Side-chain preferences of an antibody Fv modelled against ribosomal protein eL31

A lone histidine, the only one in the target sequence, lay in a helix within a site otherwise built from strands, helical segments and a short loop. The target was the large ribosomal subunit protein eL31 from Nitrososphaerota, possibly a single domain of it. All structures were computed rather than measured, and each effect reflects how a structure prediction rated the interface.

Target sequence: MSEVVLERIYTVPLGDAYEASRKRRAKKAINLLREFAQRHMKAEDVRISEGVNQLIWSRGAEKPPKKITVLMRKDKDGIVRVMLPGEVEREEKER

Starting Fv: VH: QVQLVQSGAEVKKPGASVKVSCKAFGYTFTDGLLHWVRQAPGQGLEWVGWIDPDLGYTNYAQKFQGRVTMTRDTSISTAYMELSRLRSDDTAVYYCARWGTDPDSDELEIYWGQGTMVTVSS VL: DIQMTQSPSSVSASVGDRVTIACRASQSVGNQLNWYQQRPGKAPQLLIYAASNLKSGVPSRFSGSGSGTDFTLTINSLQPEDFATYYCQQDYRLRLTFGGGTKLEIK

Computed backbone of the complex, before any changes:
Amino acid sequence: MSEVVLERIYTVPLGDAYEASRKRRAKKAINLLREFAQRHMKAEDVRISEGVNQLIWSRGAEKPPKKITVLMRKDKDGIVRVMLPGEVEREEKER
Amino acid sequence: QVQLVQSGAEVKKPGASVKVSCKAFGYTFTDGLLHWVRQAPGQGLEWVGWIDPDLGYTNYAQKFQGRVTMTRDTSISTAYMELSRLRSDDTAVYYCARWGTDPDSDELEIYWGQGTMVTVSS
Amino acid sequence: DIQMTQSPSSVSASVGDRVTIACRASQSVGNQLNWYQQRPGKAPQLLIYAASNLKSGVPSRFSGSGSGTDFTLTINSLQPEDFATYYCQQDYRLRLTFGGGTKLEIK
């Protein structure tokens, strides 16, 4: 990961995912999260961590969480990574 | 409007435990992260750990690992920090602090509790 | 963990002076450096976040600069109400660390 130039902790509302058909709700939640990050971090390239993805899908396609607290990091190349707060400690080693 | 109200001052003997509470008012308790920070008299600020009040995940400073437990009860919007095997150098004011970004302004928003004095003396 | 070294530990200055407080991180924190003001008996209050962003409601005489490892808080026209202790703090890692503090005394 390139040098981090912006980092924020957001609690992102995902409840609008429940407006989608039941089998598409988790996918909608991921899309809502990506769109939130694009808008608030001013980036096109947003990468959802495996941990965030697993949490959103953890109760199946129909029951995503209605909100999620995440860390968003933007590097100097303009890539935004969306991570769980605990995941930042694991990435320390690989930087 | 937003307020974190902590439990009252405590006096403990070495070897005892203390459990400090932090009750949230005026915001959704499960939003953001809740940090615990302490300050010994006349000294600087020292991070103790954080809890995600929605999911219950925790992360503790290494010097407190094995002695601190952070929990919460979402039904009463209250977080807890328990510190065991107290020693005199644990004498400090303990703060809870809610950490998050306001999505309307993208500003960092931190709400501090009033602090809880914990005195450890023989 | 990331060590934060703050200097000076205290400073004595007159109303109207420019005061500069330095903070150094043991490794790069990007721009993830916050500045706090703490008055006696009170919790710290955020002045500046992300190195240079002034928190809403904070007077414009406060400013922050720097990135990576070296950061500065500047008070451009010291006022009597600025008597306090100031702390830097990194949140690049959610394992937060604070500088040792700078006590500002108005003479």
């Amino acid at each position: 990961m390139s040098e981090v130039v912006l980092e924020r902790i957001y609690t992102v509302p995902l409840g609008d995912a429940y407006e989608a058909s039941r089998k598409r709700r988790a996918k909608k939640a991921i899309n809502l999260l990506r769109e939130f990050a694009q808008r608030h971090m001013k980036a096109e390239d947003v990468r959802i961590s495996e941990g965030v993805n697993q949490l959103i899908w953890s109760r199946g396609a129909e029951k995503p969480p209605k909100k999620i607290t995440v860390l968003m990091r933007k590097d100097k190349d303009g890539i935004v990574r969306v991570m769980l707060p605990g995941e930042v400690e694991r990435e320390e080693k690989e930087r | 409007q937003v307020q974190l109200v902590q439990s009252g001052a405590e006096v403990k003997k070495p070897g005892a435990s203390v459990k400090v509470s932090c009750k949230a008012f005026g915001y959704t308790f499960t939003d953001g992260l809740l940090h615990w920070v302490r300050q010994a008299p006349g000294q600087g600020l020292e991070w103790v750990g954080w809890i995600d009040p929605d999911l219950g995940y925790t992360n503790y400073a290494q010097k407190f690992q094995g002695r601190v437990t952070m929990t919460r009860d979402t039904s009463i919007s209250t977080a807890y920090m328990e510190l065991s095997r107290l020693r005199s150098d644990d004498t400090a004011v303990y703060y809870c602090a809610r950490w998050g970004t306001d999505p309307d302004s993208d500003e960092l928003e931190i709400y501090w509790g009033q602090g809880t004095m914990v005195t450890v003396s023989s | 963990d990331i060590q934060m070294t703050q200097s000076p530990s205290s400073v004595s200055a007159s109303v109207g002076d420019r005061v500069t407080i330095a903070c150094r991180a043991s490794q790069s924190v990007g721009n993830q450096l916050n500045w706090y003001q703490q008055r006696p008996g009170k919790a710290p209050q955020l002045l500046i976040y992300a190195a240079s962003n002034l928190k809403s409601g904070v007077p414009s005489r406060f400013s922050g600069s720097g990135s990576g490892t070296d950061f500065t808080l500047t008070i451009n026209s010291l006022q009597p109400e600025d008597f306090a202790t100031y702390y830097c703090q990194q949140d690049y890692r959610l394992r937060l660390t604070f500088g040792g503090g700078t006590k500002l005394e108005i003479k």

Residues are numbered sequentially along each chain. Binder residues carry the prefix VH or VL, and unprefixed residues belong to the target. Each mutant was made from, and compared with, the best design so far, called the incumbent.

The first mutant, VH Leu55Lys + VL Asn31Leu, had a positive predicted effect and became the incumbent. In CDR-L1, the side chain of VL Asn31 had hydrogen-bonded to the backbone of Val5. Leucine instead lay against that valine and paired with it backbone to backbone, an arrangement suited to a strand. VH Lys55 also made closer contact with the target's Leu55, so either edit could have contributed.

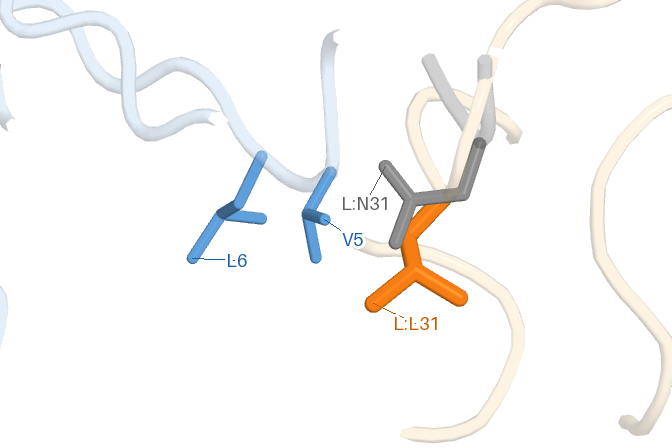
VL Asn31Leu beside Val5 and Leu6, with the old side chain gray, the new one orange and target residues blue. Only one of the repeated predictions is pictured each time, with dashes for its possible hydrogen bonds; the discussion ignores those that don't recur across predictions.

For VH Asp52Met + VH Asp106Tyr, the predicted effect was strongly negative. VH Asp106, in CDR-H3, had hydrogen-bonded to both Tyr10 and the histidine, His40. The bulkier tyrosine reached Phe36 and kept the bond to His40, but lost the one to Tyr10. VH Met52 settled against Thr69 and Pro85, while VH Thr30 released Lys67. The added packing apparently did not repay the lost polar contacts.

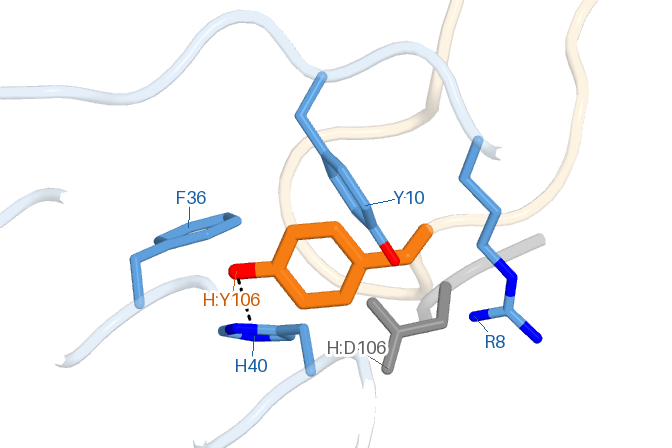
VH Asp106Tyr with Arg8, Tyr10, Phe36 and His40.

VH Thr28Asp + VL Ser28Arg gave a positive predicted effect, and both edits were carried forward. Neither original residue had engaged the target much. Now VH Asp28 formed a salt bridge with Lys67, and VL Arg28 formed another with Glu3. Matching charges on the first CDR of each chain plausibly explained the gain, although their shares could not be separated.

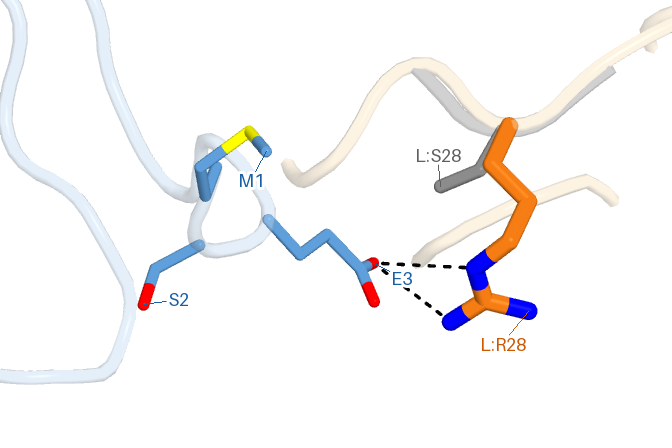
VL Ser28Arg with Met1, Ser2 and Glu3.

The predicted effect of VH Ser105Thr + VL Leu31Asn was strongly negative. VH position 105 made no lasting contact with either side chain, whereas restoring VL Asn31 removed both the packing and the backbone pairing with Val5. Read alongside the first mutant, this suggested that a nonpolar residue helped hold CDR-L1 against the strand.

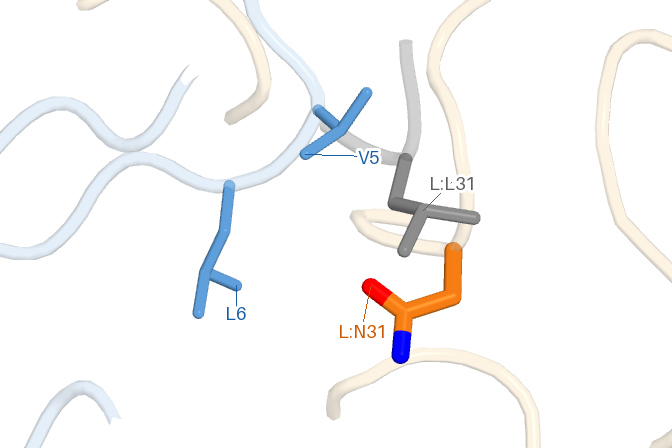
VL Leu31Asn beside Val5 and Leu6.

With VH Asp106Glu + VL Arg93His, the predicted effect was strongly negative. In the incumbent, VH Asp106 bridged Tyr10 and His40, while VL Arg93 rested on Val88 and bonded to Glu7 through its backbone. The mutant could not be placed reliably on the target, so no specific contact could be blamed.

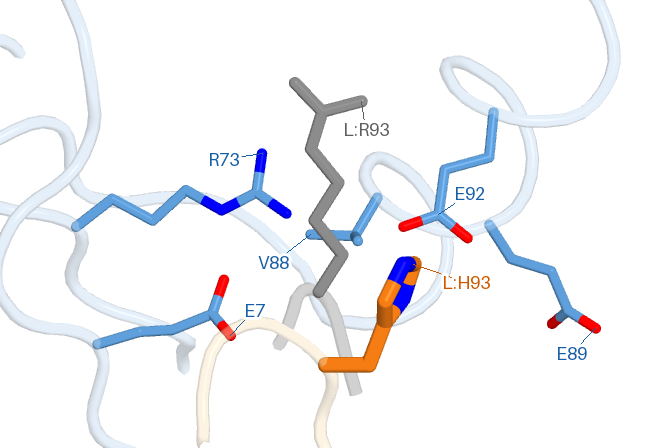
VL Arg93His with Glu7, Arg73, Val88, Glu89 and Glu92.

VH Asp106His + VL Gln32Ser produced a strongly negative predicted effect. VH His106 packed against Arg8 and His40 and still bonded to Tyr10, but its hydrogen bond to His40 was gone. The short VL Ser32 gave up the glutamine's hold on Leu6 and Glu7, and VL Leu31 no longer lay against Val5. Two parts of the interface thus seemed to loosen together.

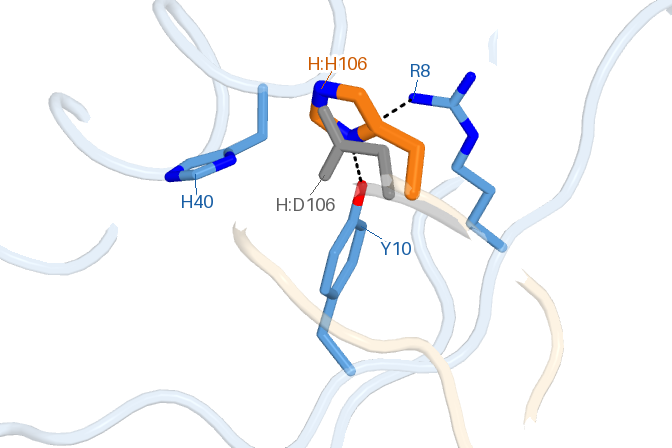
VH Asp106His among Arg8, Tyr10 and His40.

In VL Gln32Asn + VL Tyr92Pro, the predicted effect was negative. VL Asn32 preserved the contact with Leu6 and the bond to the Glu7 backbone, though not the packing on Glu7. In CDR-L3, proline removed the tyrosine's contact with Val4 and may have constrained the loop. Packing between VL Leu31 and Val5 also lapsed.

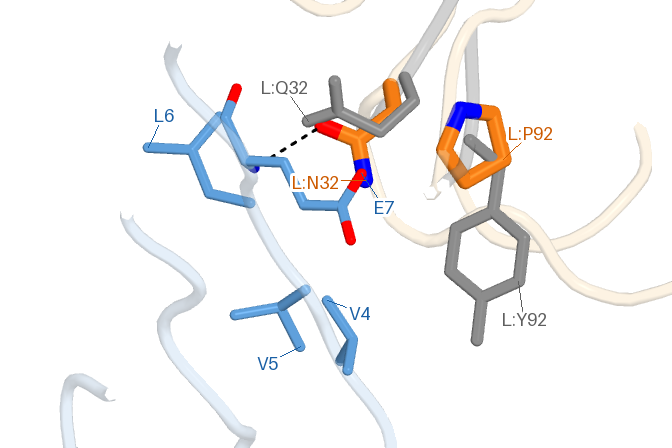
VL Gln32Asn + VL Tyr92Pro along Val4, Val5, Leu6 and Glu7.

For VH Lys55Leu + VH Tyr57Arg, the predicted effect was positive, making this mutant the incumbent. In CDR-H2, the restored leucine met the target's Leu55 as the lysine had, but as a better hydrophobic match. VL Tyr92 gained a bond to the Val4 backbone. However, VH Arg57 sat near the similarly charged Arg90, and VL Leu31 kept only its backbone bond to Val5, so the contacts explained the gain poorly.

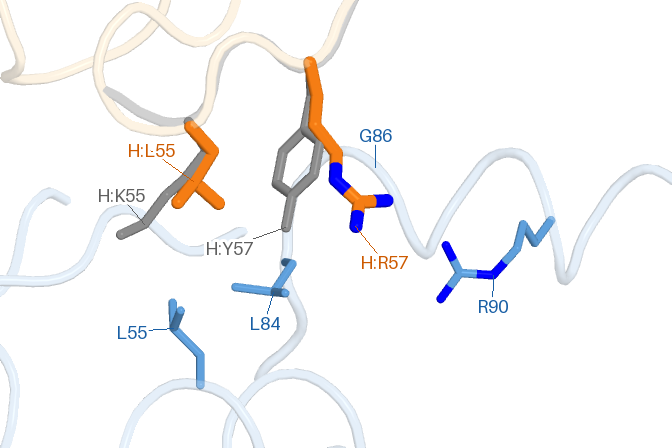
VH Lys55Leu + VH Tyr57Arg with the target's Leu55, Leu84, Gly86 and Arg90.

VH Asn59Asp + VL Arg93Ser had a neutral predicted effect, and the incumbent stood. VL Arg93 had packed on Val88 and formed a salt bridge with Glu92, but lay near the positive Arg73. Serine shed both the attraction and the repulsion and bonded to Glu89, perhaps an even exchange. VH position 59 remained peripheral.

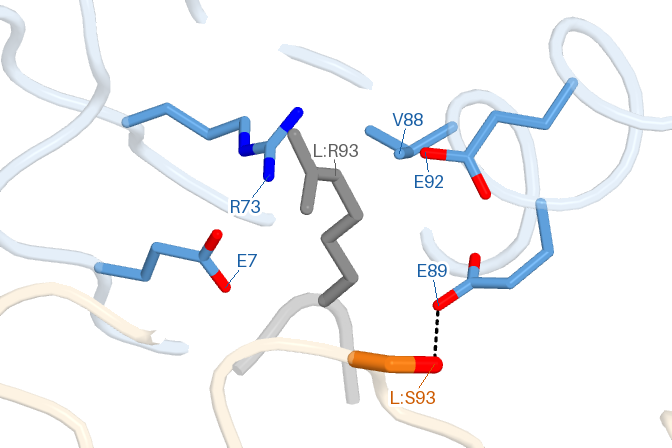
VL Arg93Ser with Glu7, Arg73, Val88, Glu89 and Glu92.

The predicted effect of VH Asp31Leu + VH Asp106Glu was negative. VH Glu106 retained the bonds to Tyr10 and His40 and added a salt bridge with Arg8. In CDR-H1, VH Leu31 touched Thr11 and Lys67 but could not pair with the lysine's charge as aspartate had. That loss was the clearest candidate, though a cost from the longer glutamate remained possible.

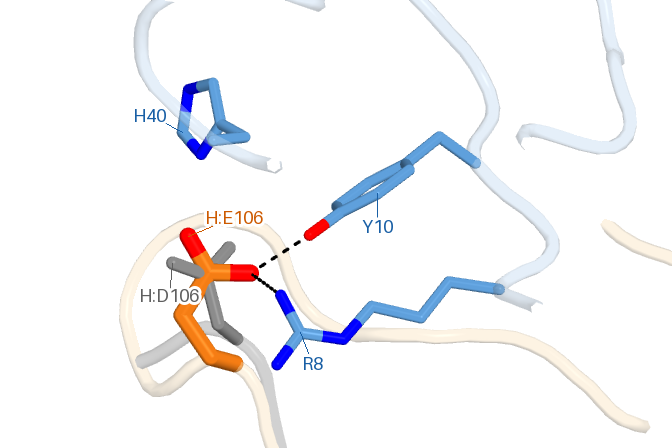
VH Asp106Glu among Arg8, Tyr10 and His40.

With VH Asn59Glu + VH Gly100Phe, the predicted effect was negligible. VH position 59 exchanged a glancing contact with Glu89 for one with Gly86, and VH Phe100 only grazed Ile9, as glycine had. Neither larger side chain appeared to find a partner, and neither was kept.

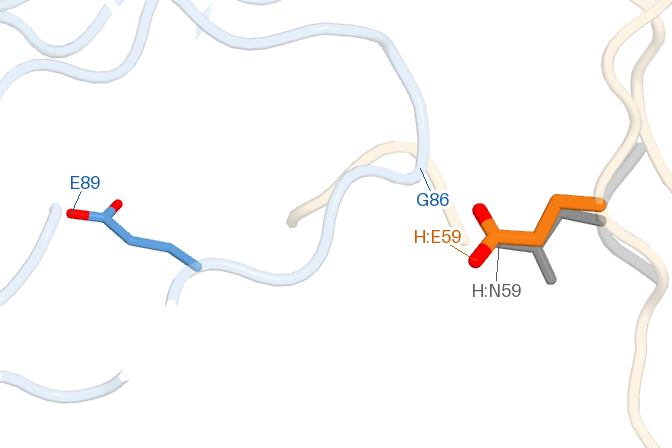
VH Asn59Glu near Gly86 and Glu89.

VH Trp99Tyr + VL Gln32Ser was neutral in predicted effect and was set aside. VH Tyr99 engaged Ile9 more closely than the tryptophan had. VL Ser32 lost the glutamine's packing but hydrogen-bonded to Glu7, while VL Leu31 regained its packing on Val5. Tolerance of serine here hinted that VH Asp106His had driven the earlier loss, although the backgrounds differed.

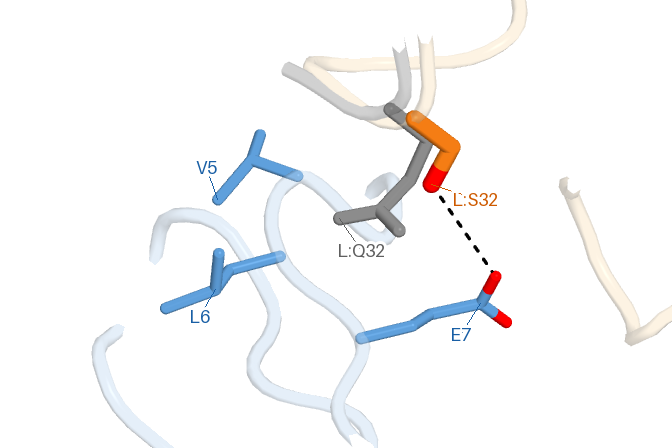
VL Gln32Ser beside Val5, Leu6 and Glu7.

For VH Asp52Leu + VL Arg28Leu, the predicted effect was neutral, leaving the incumbent in place. VH Leu52 lay against Thr69 and Pro85, where aspartate had merely brushed the proline, while VL Leu28 forfeited the salt bridge with Glu3. A hydrophobic gain may have offset an electrostatic loss, or both may have been small.

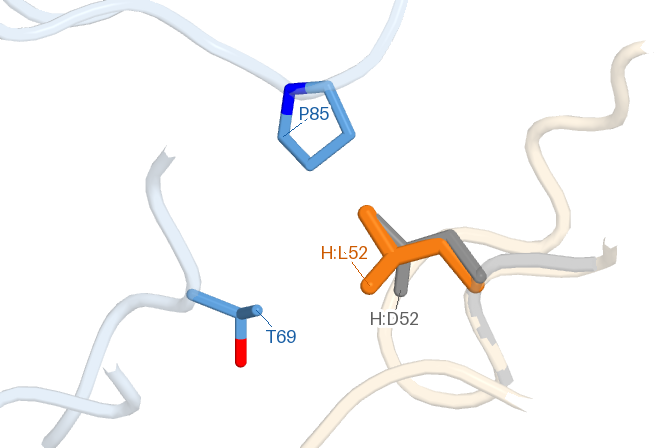
VH Asp52Leu with Thr69 and Pro85.

VH Thr30Ala + VL Leu31Phe showed no appreciable predicted effect and was not retained. Alanine removed the threonine's hydrogen bond to Lys67, which still had two aspartate partners. VL Phe31 maintained the backbone pairing with Val5 and packed against it, consistent with a position that accepted more than one hydrophobic shape.

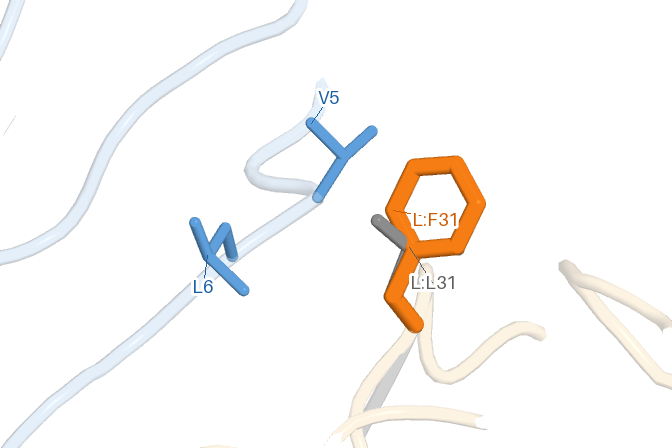
VL Leu31Phe beside Val5 and Leu6.

The predicted effect of VL Asp91Arg + VL Leu94Tyr was strongly negative. VL Leu94 had fitted a nonpolar patch formed by Ile9, Leu71 and Pro85, and the larger, more polar tyrosine lost Pro85. VL Arg91 bonded to the backbone of Glu7, a residue the aspartate had scarcely reached, but VL Tyr92 lost its bond to Val4. Two bulky replacements may have distorted CDR-L3, and neither was tested alone.

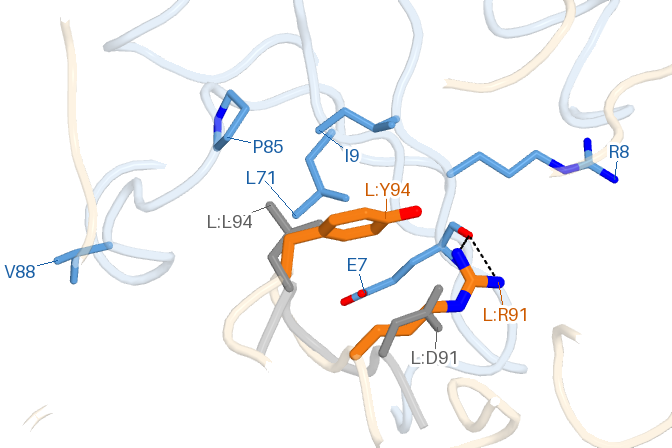
VL Asp91Arg + VL Leu94Tyr with Glu7, Ile9, Leu71 and Pro85.

In VH Thr30Asn + VH Thr101Tyr, the predicted effect was neutral, and the incumbent remained. VH Thr101 had bonded to the Ile9 backbone through both its main chain and its hydroxyl. Tyrosine kept the main-chain bond and the Tyr10 contact and added Arg8, suggesting that the hydroxyl bond was replaceable. VH Asn30 gave up the bond to Lys67, again without evident net cost.

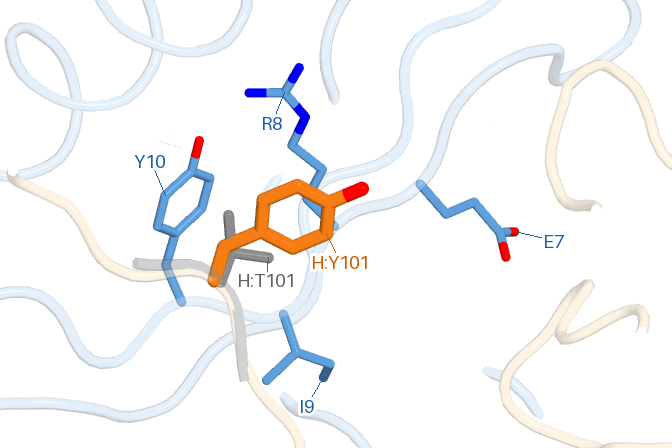
VH Thr101Tyr along Glu7, Arg8, Ile9 and Tyr10.

VH Asp31Leu + VL Tyr92His had a negative predicted effect. VH Leu31 again replaced a salt bridge to Lys67 with nonpolar contact, and this time the bridge from VH Asp28 disappeared too. VL His92 left Val4 and hydrogen-bonded to Glu7. Both mutants carrying VH Leu31 had therefore fallen behind, which pointed to the charge pairing at Lys67.

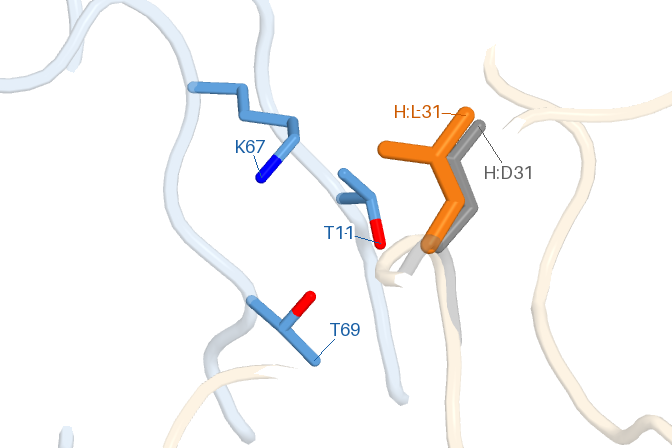
VH Asp31Leu with Thr11, Lys67 and Thr69.

With VH Gly100Asn + VL Tyr92His, the predicted effect was neutral, and neither edit was adopted. VH Asn100 bonded to the side chain and backbone of Thr11, contacts that glycine had lacked, while VL His92 again traded Val4 for Glu7. This supported VH Asp31Leu as the cause of the preceding loss, unless the new bonds concealed a penalty from the histidine.

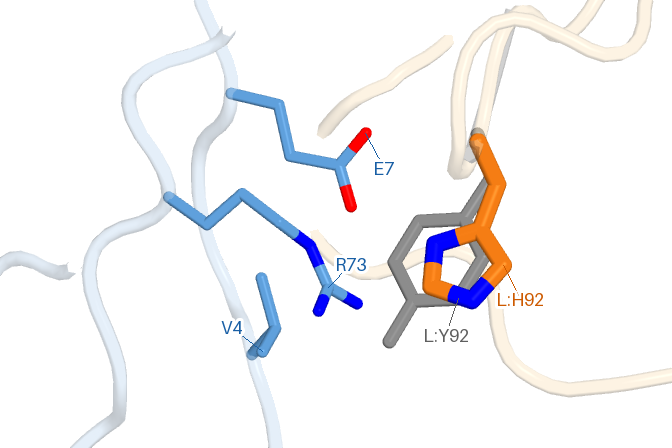
VL Tyr92His with Val4, Glu7 and Arg73.

The best design overall was the eighth mutant, with this sequence: VH: QVQLVQSGAEVKKPGASVKVSCKAFGYDFTDGLLHWVRQAPGQGLEWVGWIDPDLGRTNYAQKFQGRVTMTRDTSISTAYMELSRLRSDDTAVYYCARWGTDPDSDELEIYWGQGTMVTVSS VL: DIQMTQSPSSVSASVGDRVTIACRASQRVGLQLNWYQQRPGKAPQLLIYAASNLKSGVPSRFSGSGSGTDFTLTINSLQPEDFATYYCQQDYRLRLTFGGGTKLEIK

It differed from the start by VH Thr28Asp + VH Tyr57Arg + VL Ser28Arg + VL Asn31Leu, since VH position 55 had returned to leucine. The combined predicted effect was strongly positive, and the interface was modelled with confidence.

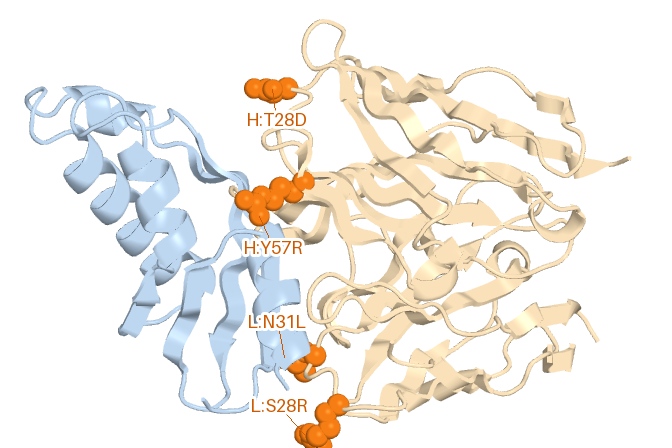
The whole final complex, with the target pale blue, the binder pale orange and side chains that differ from the start as orange spheres.

Taken together, the predictions favored a binder that followed the target's first strand through main-chain hydrogen bonds, from VL position 31 to Val5, VH position 101 to Ile9 and VH Gly32 to Thr11. Because edits always came in pairs, the side-chain preferences remained inferences. They pointed to leucine or phenylalanine at VL position 31, leucine at VL position 94 for the patch of Ile9, Leu71 and Pro85, and a compact aspartate at VH position 106 to bridge Tyr10 and His40. Aspartates at VH positions 28 and 31 suited Lys67, while arginine at VL position 28 suited Glu3 but appeared less essential. VH Leu55 and VH Arg57 were favored as a pair, for unclear reasons, and VH positions 30, 59 and 100 tolerated the alternatives tried.

The changes to avoid, on these predictions, were asparagine at VL position 31, loss of the charge on VH Asp31, and replacement of VH Asp106, where even glutamate appeared only in poorer mutants. The same caution applied to proline at VL position 92 and to crowding CDR-L3 with large side chains at VL positions 91 and 94.